Ranking minibinder variants against a plant thioredoxin domain

The target is a thioredoxin domain-containing protein from the flowering plant group Mesangiospermae: MGTCLSKRQHDEEDGEHPVEFAGGNVSLVTTKDIWDQKMSEASREGKIVIANFSATWCGPCRMIAPFFSELSEKYPSLMFLLVDVDELVEFSTSWDIKATPTFFFLKDGQQVDKLVGANKPELQKKVAAAVDSVVPSQK

The starting design is a minibinder of 69 residues: SNMNEAERIEYEKQLASELFFAFFRNRDNPAIVRMVERGLQELEKSSHAELRRRVRKVLAVVRKRIAAQ

Modelled complex:
């Protein structure tokens, strides 16, 4: 199916958003406003946010994306976000990103941990630690 | 003689990724930022529409940085 001449299928219809995938509970952050909304939701619910700063044409990003999606389903007590650094260029430059993927762990808007690179064992370990630190929603 | 189109597009994607990160890491270095601009400008000629779109988006930010020297 991706073998057609790109003019019609690649133009705009598919969107080919580099980080969009339906698996799991991963939310795609396409604007700063959505980012702010998600931060507020996570804080209100006492959730730690795991923000995956990623790009489509990054091999390691593509390799770890299914695992990130799987974790989002396994740990619904956390919030899993995906930020395409190439779509949100200005926003992304405000973060300390030296390679993709970079995962920021955030609690109440504050960075509490960081993982650079597509290291599945370390990601699993840090996600499990974040689950252990989550408090129930107080609303 | 040229690489086939699929190989060329894959090379261009990898080059784009490297130029994006050269910008992210070195945005305060004017010489590197101008080098990134030149590379991205060449990638605007790609036959791959999504690559052109993304390159243009980053290039706009790069050019804004150059103008703000």
């Amino acid at each position: 199916m991706g073998t057609c001449l790109s003019k019609r299928q690649h133009d705009e219809e598919d969107g080919e958003h580099p980080v969009e995938f339906a698996g799991g509970n991963v939310s795609l952050v396409t604007t700063k406003d959505i980012w702010d909304q998600k931060m507020s939701e996570a804080s209100r619910e006492g959730k730690i946010v795991i923000a995956n700063f990623s790009a489509t044409w990054c091999g390691p990003c593509r390799m770890i994306a299914p695992f990130f999606s799987e974790l989002s389903e396994k740990y619904p007590s956390l919030m899993f976000l995906l930020v395409d650094v190439d779509e949100l260029v200005e926003f992304s430059t405000s973060w300390d990103i030296k390679a993709t993927p970079t995962f920021f762990f955030l609690k109440d808007g504050q960075q509490v941990d960081k993982l650079v690179g597509a290291n599945k064992p370390e990601l699993q370990k840090k996600v499990a630690a974040a689950v252990d630190s989550v408090v129930p929603s107080q609303k | 003689s040229n690489m086939n189109e699929a190989e060329r597009i894959e090379y261009e994607k990898q080059l784009a990724s490297e130029l994006f990160f050269a910008f992210f890491r070195n945005r305060d270095n004017p010489a590197i930022v101008r080098m990134v601009e030149r590379g991205l400008q060449e990638l605007e000629k790609s036959s791959h529409a999504e690559l052109r779109r993304r390159v243009r988006k980053v290039l706009a930010v790069v050019r804004k940085r150059i103008a703000a020297q």

The site on the target includes a loop carrying Trp57 and Cys58, an acidic stretch with Asp84, Asp86 and Glu87, a helix presenting Val89, Glu90, Ser92 and Thr93, and a loop from Ile97 to Thr100. The binder meets it mainly with its first and third helices.

All structures and binding effects described here come from computation, and none is an experimental result. Each trial is compared with the working design, meaning the best variant up to that point.

Trial 1. Q: What happens on changing asparagine 4 to serine, in a binder loop with no steady target contact? A: Predicted binding is about the same, and the working design stays as it is. Ser4 makes no lasting contact either, so this position probably sits too far from the interface to matter much.

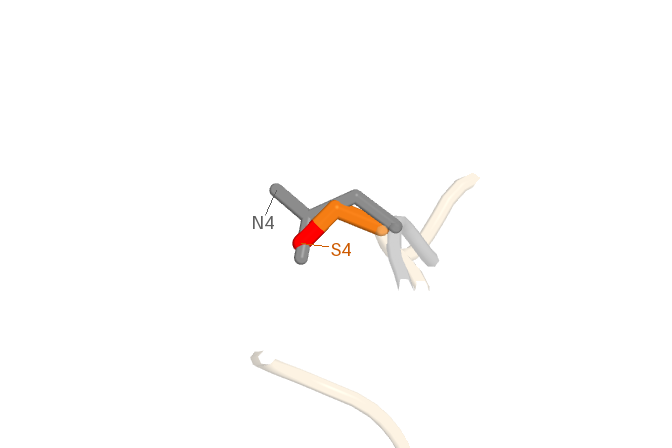
Asparagine 4 to serine, with the old binder overlaid on the new pose, the old side chain gray, the new one orange and no target residue (blue in close-ups) near enough to draw. Here and below, any dashes link polar atoms that lie close in one sampled model; the text counts only contacts that most of the models share.

Trial 2. Q: In the first helix, Phe24 rests against the target's Val85, Val89, Ser92 and Thr93. What does phenylalanine 24 to leucine do? A: It is expected to make little difference, so Phe24 stays. Leu24 reaches only Thr93, but the pose shifts and the binder's Phe20 picks up Val85, which may compensate for the smaller side chain.

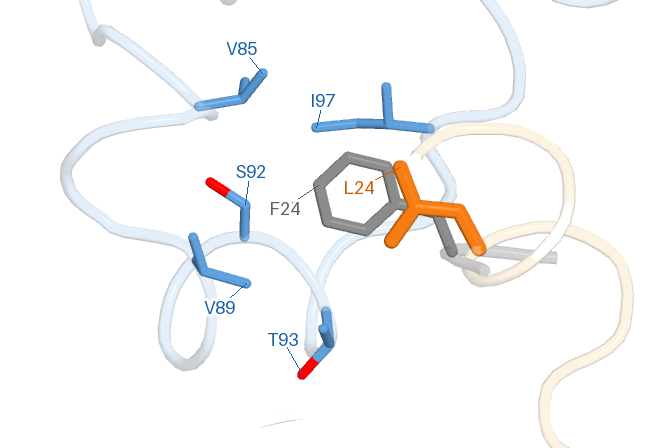
Phenylalanine 24 to leucine, with target residues Val85, Val89, Ser92, Thr93 and Ile97.

Trial 3. Q: Arg54, in the third helix, lies against the target's Trp57 and Glu87 and forms salt bridges with its Asp84 and Glu87. How does arginine 54 to serine fare? A: The variant is predicted to bind more weakly and is set aside. It cannot be placed reliably on the target, but a short, neutral serine would presumably give up both salt bridges.

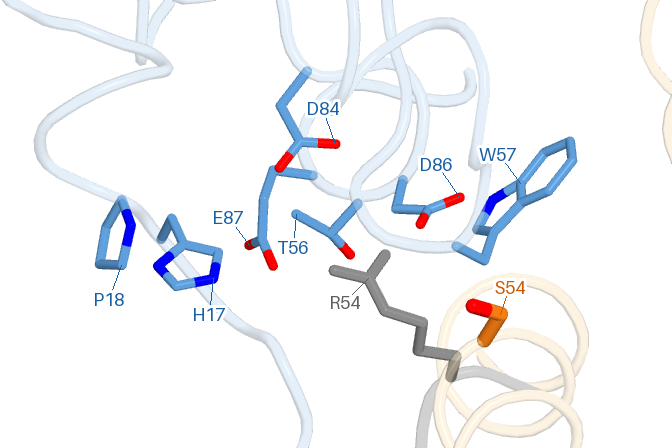
Arginine 54 to serine, near the target's Trp57, Asp84, Asp86 and Glu87.

Trial 4. Q: Lys13, in the first helix, leans on the target's Trp57. What comes of changing lysine 13 to leucine? A: The mutation is expected to hurt, and Lys13 remains. No dependable pose emerges. Lysine can lay its long, flexible chain along an aromatic ring while keeping its charge in water, something leucine may be unable to imitate here.

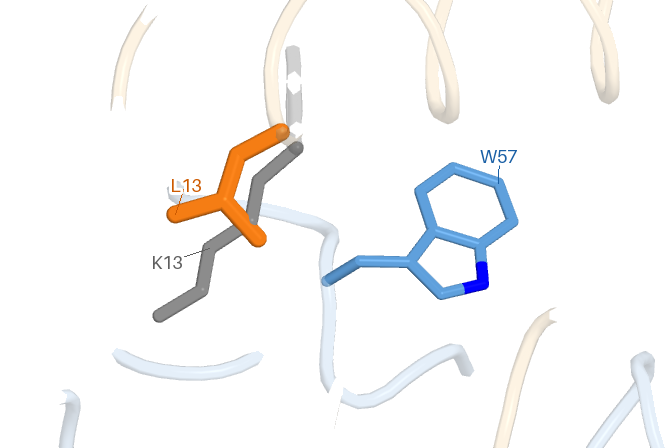
Lysine 13 to leucine, beside the target's Trp57.

Trial 5. Q: What about lysine 13 to tryptophan, at that same contact with the target's Trp57? A: This variant is predicted to bind more weakly and is dropped. Its placement is also uncertain. Since both a branched and an aromatic replacement fall short, hydrophobicity alone seems insufficient at this position.

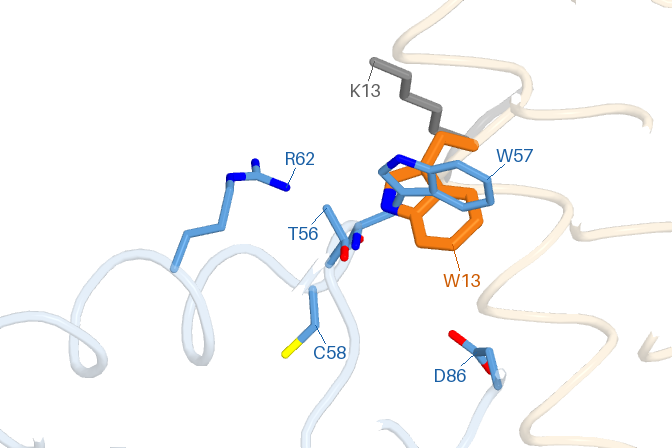
Lysine 13 to tryptophan, overlaid on the earlier design's pose, near the target's Thr56, Trp57 and Cys58.

Trial 6. Q: In the first helix, Ser17 grazes the target's Trp57, and Phe20 sits against its Asp86. What follows from serine 17 to histidine together with phenylalanine 20 to leucine? A: The variant is predicted to bind far more tightly and becomes the working design. His17 reaches the target's Cys58, while Leu20 only brushes Val85, Asp86 and Val89. The binder's Arg54 also gains a salt bridge to Asp86. Histidine may fill space that serine leaves empty, and removing the phenyl ring may open Asp86 to Arg54, but neither mutation can be credited alone.

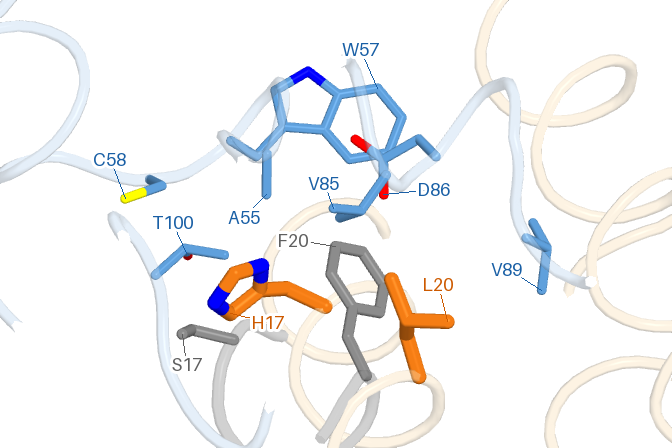
Serine 17 to histidine and phenylalanine 20 to leucine, with the target's Trp57, Cys58, Val85, Asp86 and Val89.

Trial 7. Q: Arg54 now pairs with the target's Asp84, Asp86 and Glu87, hydrogen bonds to Thr56 and touches Trp57. What is the effect of arginine 54 to tryptophan? A: It is expected to hurt badly, so Arg54 stays. There is no trustworthy pose to inspect. A rigid, neutral ring system is probably a poor substitute for a flexible positive side chain among three carboxylates.

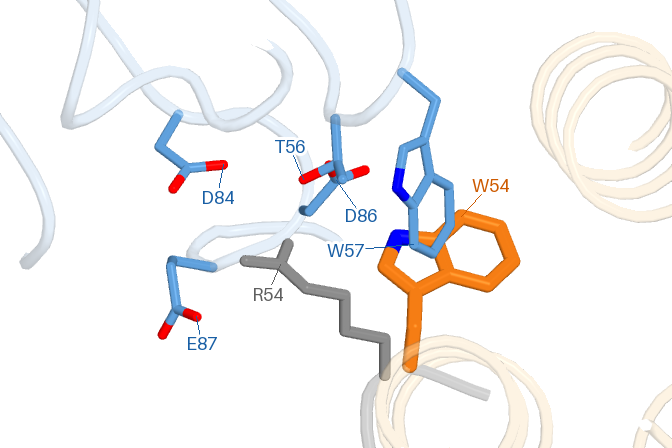
Arginine 54 to tryptophan, with the target's Thr56, Trp57, Asp84, Asp86 and Glu87.

Trial 8. Q: Phe24 contacts the target's Val85, Ser92 and Thr93, while Ile32, in the binder's second helix, has no steady target partner. How do phenylalanine 24 to methionine and isoleucine 32 to leucine fare together? A: The variant is predicted to bind more weakly, and neither mutation is kept. Met24 touches the target's Thr93 and Ile97 but lets go of Val85 and Ser92, and the binder's His17 loses Cys58. Altered packing at position 24 is a plausible cause, though an effect of Leu32 cannot be excluded.

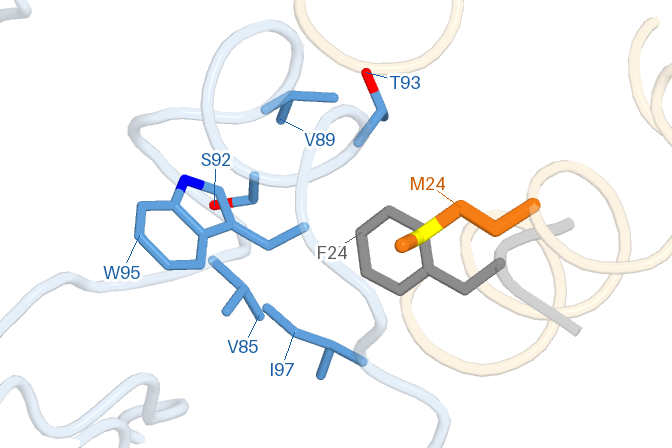
Phenylalanine 24 to methionine, among the target's Val85, Ser92, Thr93 and Ile97.

Trial 9. Q: Arg25, in the first helix, lies along the target's Lys98 and hydrogen bonds to its backbone. What does arginine 25 to glutamate bring? A: The charge reversal is expected to hurt and is not adopted. Glu25 still touches Lys98, but the hydrogen bond disappears and no salt bridge replaces it. Although an acid beside a lysine looks attractive, the useful feature is probably arginine's ability to donate a hydrogen bond to the backbone.

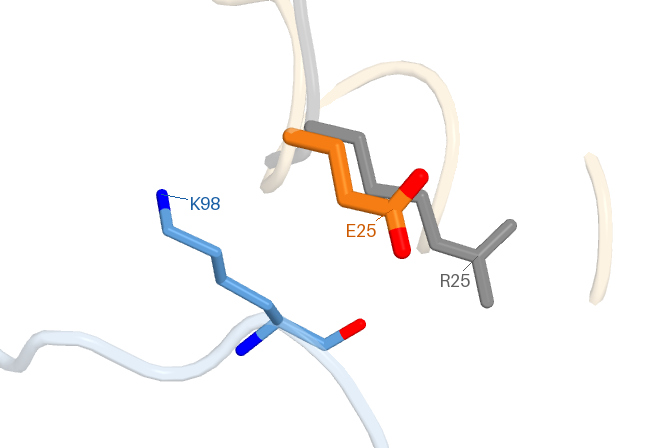
Arginine 25 to glutamate, next to the target's Lys98.

Trial 10. Q: Arg27, in the loop after the first helix, touches the target's Thr93 and hydrogen bonds to its backbone. What happens with arginine 27 to leucine? A: The variant is predicted to bind more tightly and takes over as the working design. Leu27 keeps the Thr93 contact without the hydrogen bond. The binder's Phe23 now meets Thr93 too, and its Phe21 reaches the target's Ile97. Better nonpolar packing appears to outweigh the lost bond.

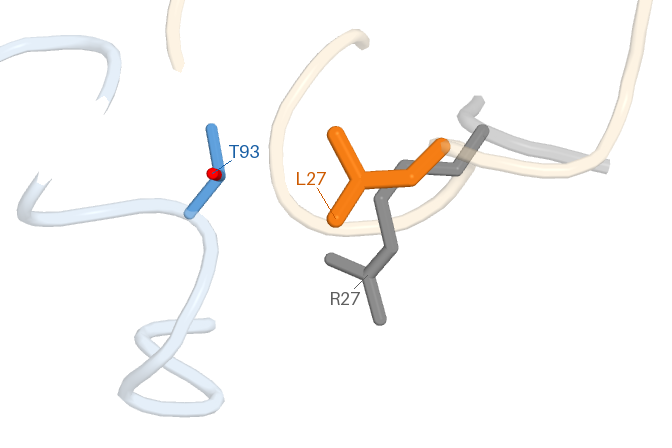
Arginine 27 to leucine, next to the target's Thr93.

Trial 11. Q: Lys13 still rests on the target's Trp57. How does lysine 13 to leucine behave in the present working design? A: It is predicted to bind far more weakly, and lysine is retained. Leu13 has no steady target contact, and the binder's His17, Phe21 and Leu51 lose the target's Cys58, Ala55 and Trp57, respectively. This suggests that Lys13 helps seat the binder against that whole loop.

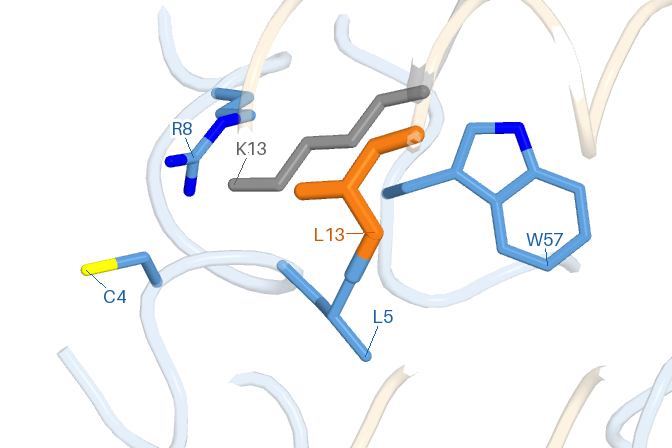
Lysine 13 to leucine, with the target's Cys4, Leu5, Arg8 and Trp57.

Trial 12. Q: Val61, in the third helix, sits against the target's Val89 and Glu90. What does valine 61 to leucine do? A: This modest enlargement is expected to hurt greatly and is discarded. Leu61 touches the same residues, but the binder's Lys64 no longer packs against Glu90, and its Phe23 leaves the target's Thr93. The longer side chain may wedge the two surfaces apart.

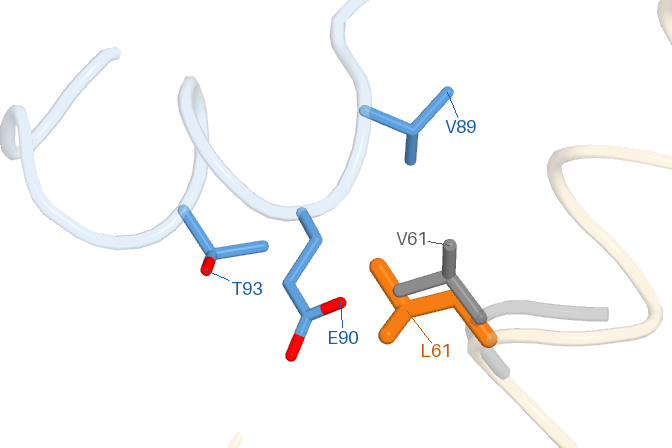
Valine 61 to leucine, with the target's Val89, Glu90 and Thr93.

Trial 13. Q: The binder's His17 lies against the target's Trp57 and Cys58. What results from histidine 17 to aspartate? A: The variant is predicted to bind much more weakly, so His17 stays. Asp17 keeps both neighbors, while the binder's Phe21 loses the target's Lys98. These contacts hardly explain so large a drop. One possibility is the cost of partly burying a negative charge without a positive partner.

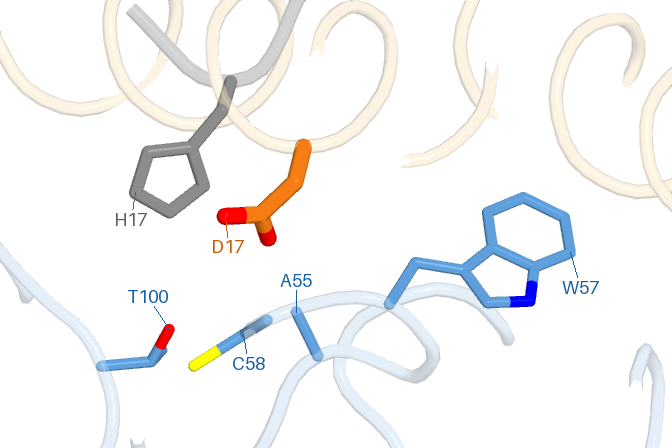
Histidine 17 to aspartate, with the target's Ala55, Trp57, Cys58 and Thr100.

Trial 14. Q: Phe21, in the first helix, touches the target's Ala55 and its loop from Ile97 to Thr100. How does phenylalanine 21 to methionine fare? A: The mutation is expected to help and joins the working design. Met21 contacts just Ala99 and Thr100, so broader contact cannot account for the gain. A flexible, nonpolar chain may simply fit this loop more comfortably than a rigid ring.

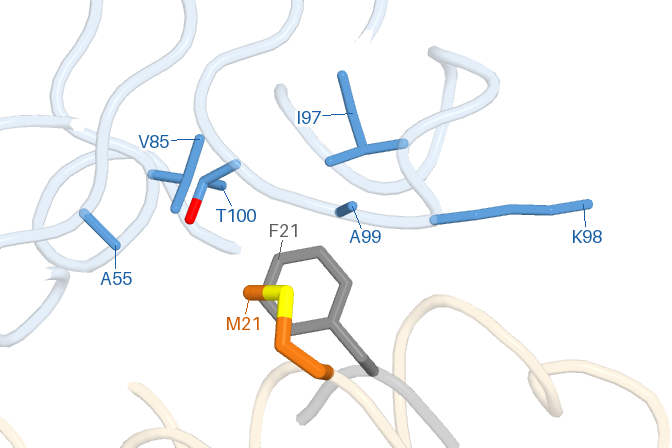
Phenylalanine 21 to methionine, with the target's Ala55, Ile97, Lys98, Ala99 and Thr100.

Trial 15. Q: Phe24 covers the target's Val85, Ser92, Thr93 and Ile97, and Arg25 bonds to the backbone of its Lys98. What follows from phenylalanine 24 to glutamine plus arginine 25 to phenylalanine? A: The variant is predicted to bind far more weakly, and both mutations are dropped. Gln24 retains only Thr93, Phe25 touches Lys98 without a hydrogen bond, and the binder's Met21 loses the target's Ala99. Reduced nonpolar packing and the missing bond could both contribute, and this trial cannot separate them.

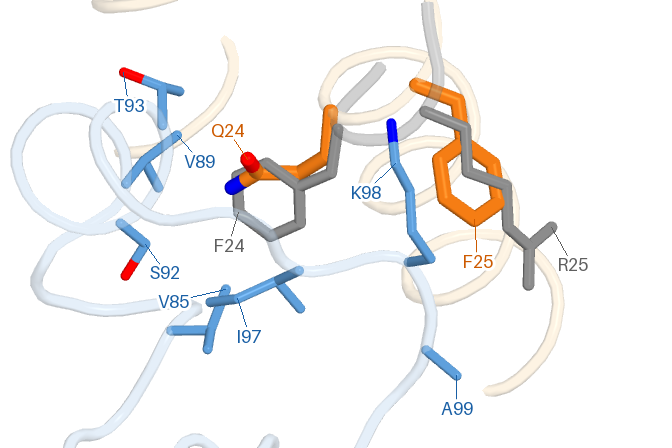
Phenylalanine 24 to glutamine and arginine 25 to phenylalanine, near the target's Val85, Thr93, Ile97 and Lys98.

Trial 16. Q: Arg54 continues to engage the target's Thr56, Trp57, Asp84, Asp86 and Glu87. What about arginine 54 to glutamate? A: It is expected to hurt, leaving the working design unchanged. Glu54 puts a negative charge near Asp86 and Glu87, where repulsion likely replaces attraction. Together with the serine and tryptophan results, this points to a need for a long, positive side chain.

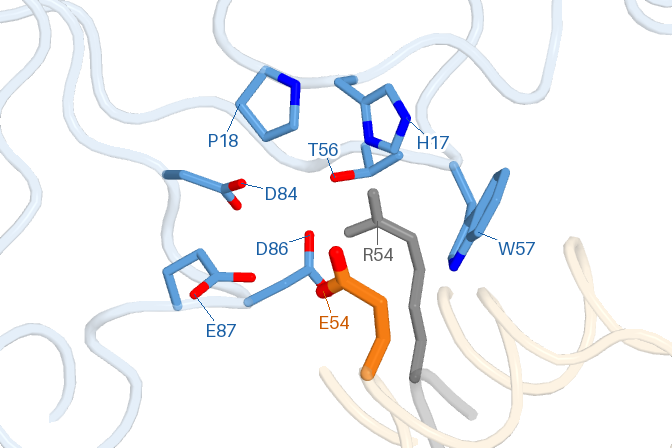
Arginine 54 to glutamate, near the target's Thr56, Trp57, Asp84, Asp86 and Glu87.

Trial 17. Q: With Phe24 still against the target's Val85, Ser92, Thr93 and Ile97, what does phenylalanine 24 to isoleucine do? A: The variant is predicted to bind more weakly and is not kept. Ile24 holds only Ile97, although the binder's Phe23 gains the target's Val89. Leucine is tolerated in the starting design, so shape may matter: isoleucine branches closer to the backbone and may spread less easily across this patch.

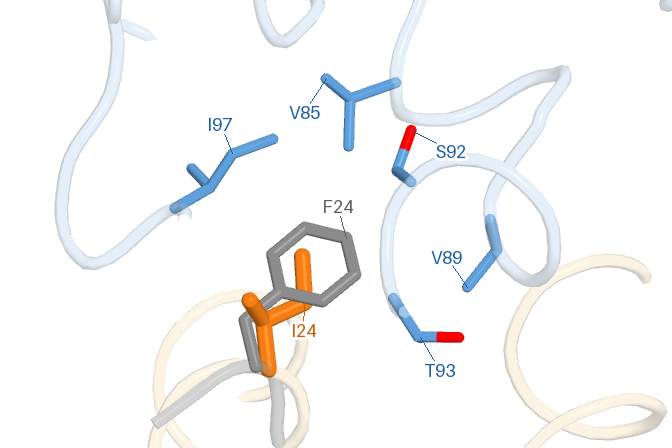
Phenylalanine 24 to isoleucine, with the target's Val85, Val89, Ser92, Thr93 and Ile97.

Trial 18. Q: Lys57, in the third helix, touches the target's Glu87 and forms a salt bridge with it. What is the effect of lysine 57 to arginine? A: Predicted binding is essentially unchanged, and Lys57 stays. Arg57 preserves the salt bridge and adds contact with the target's Val89, suggesting that either positive residue can do the job.

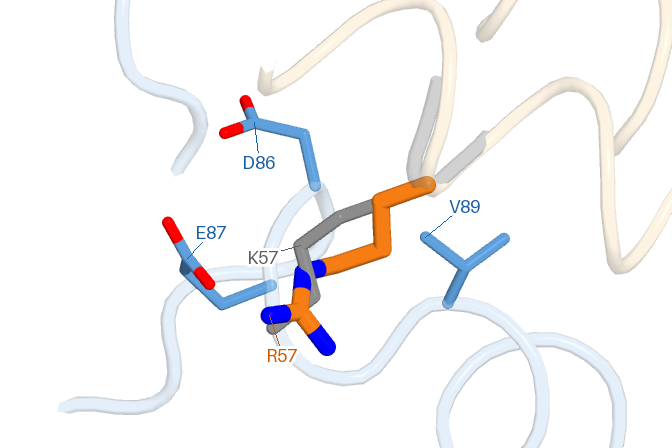
Lysine 57 to arginine, with the target's Asp86, Glu87 and Val89.

The best design overall is the working design from trial 14, predicted to bind far more tightly than the start and with a confidently modelled interface. It carries serine 17 to histidine, phenylalanine 20 to leucine, phenylalanine 21 to methionine and arginine 27 to leucine.

Its sequence is: SNMNEAERIEYEKQLAHELLMAFFRNLDNPAIVRMVERGLQELEKSSHAELRRRVRKVLAVVRKRIAAQ

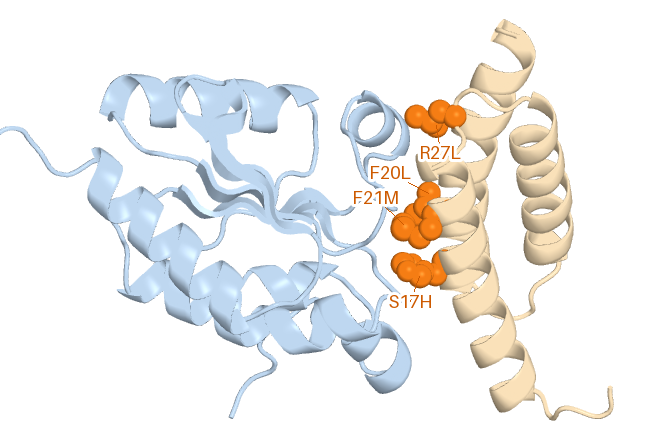
The final complex, with the target pale blue, the binder pale orange and the side chains that differ from the start as orange spheres.

Against this target, the predictions favor positive charge facing the acidic stretch. The binder's Arg54 is central, pairing with Asp84, Asp86 and Glu87, while its Arg53 and Lys57 also meet Glu87 and its Lys64 meets Glu90. At the target's Trp57 and Cys58, they favor histidine at binder position 17, accompanied by leucine at 20, and lysine at 13, which in the final model also forms a salt bridge with the target's Glu16.

Across the rest of the site, the predictions favor well-fitted nonpolar side chains on the binder: Met21 against the target's Ala99 and Thr100, Phe24 across Val85, Ser92, Thr93 and Ile97, Leu27 on Thr93, and a compact Val61 against Val89 and Glu90. The binder's Arg25 adds a hydrogen bond to the backbone of the target's Lys98. The changes they disfavor are acids at binder positions 17, 25 and 54, neutral replacements for Lys13 or Arg54, isoleucine at 24 and extra bulk at 61.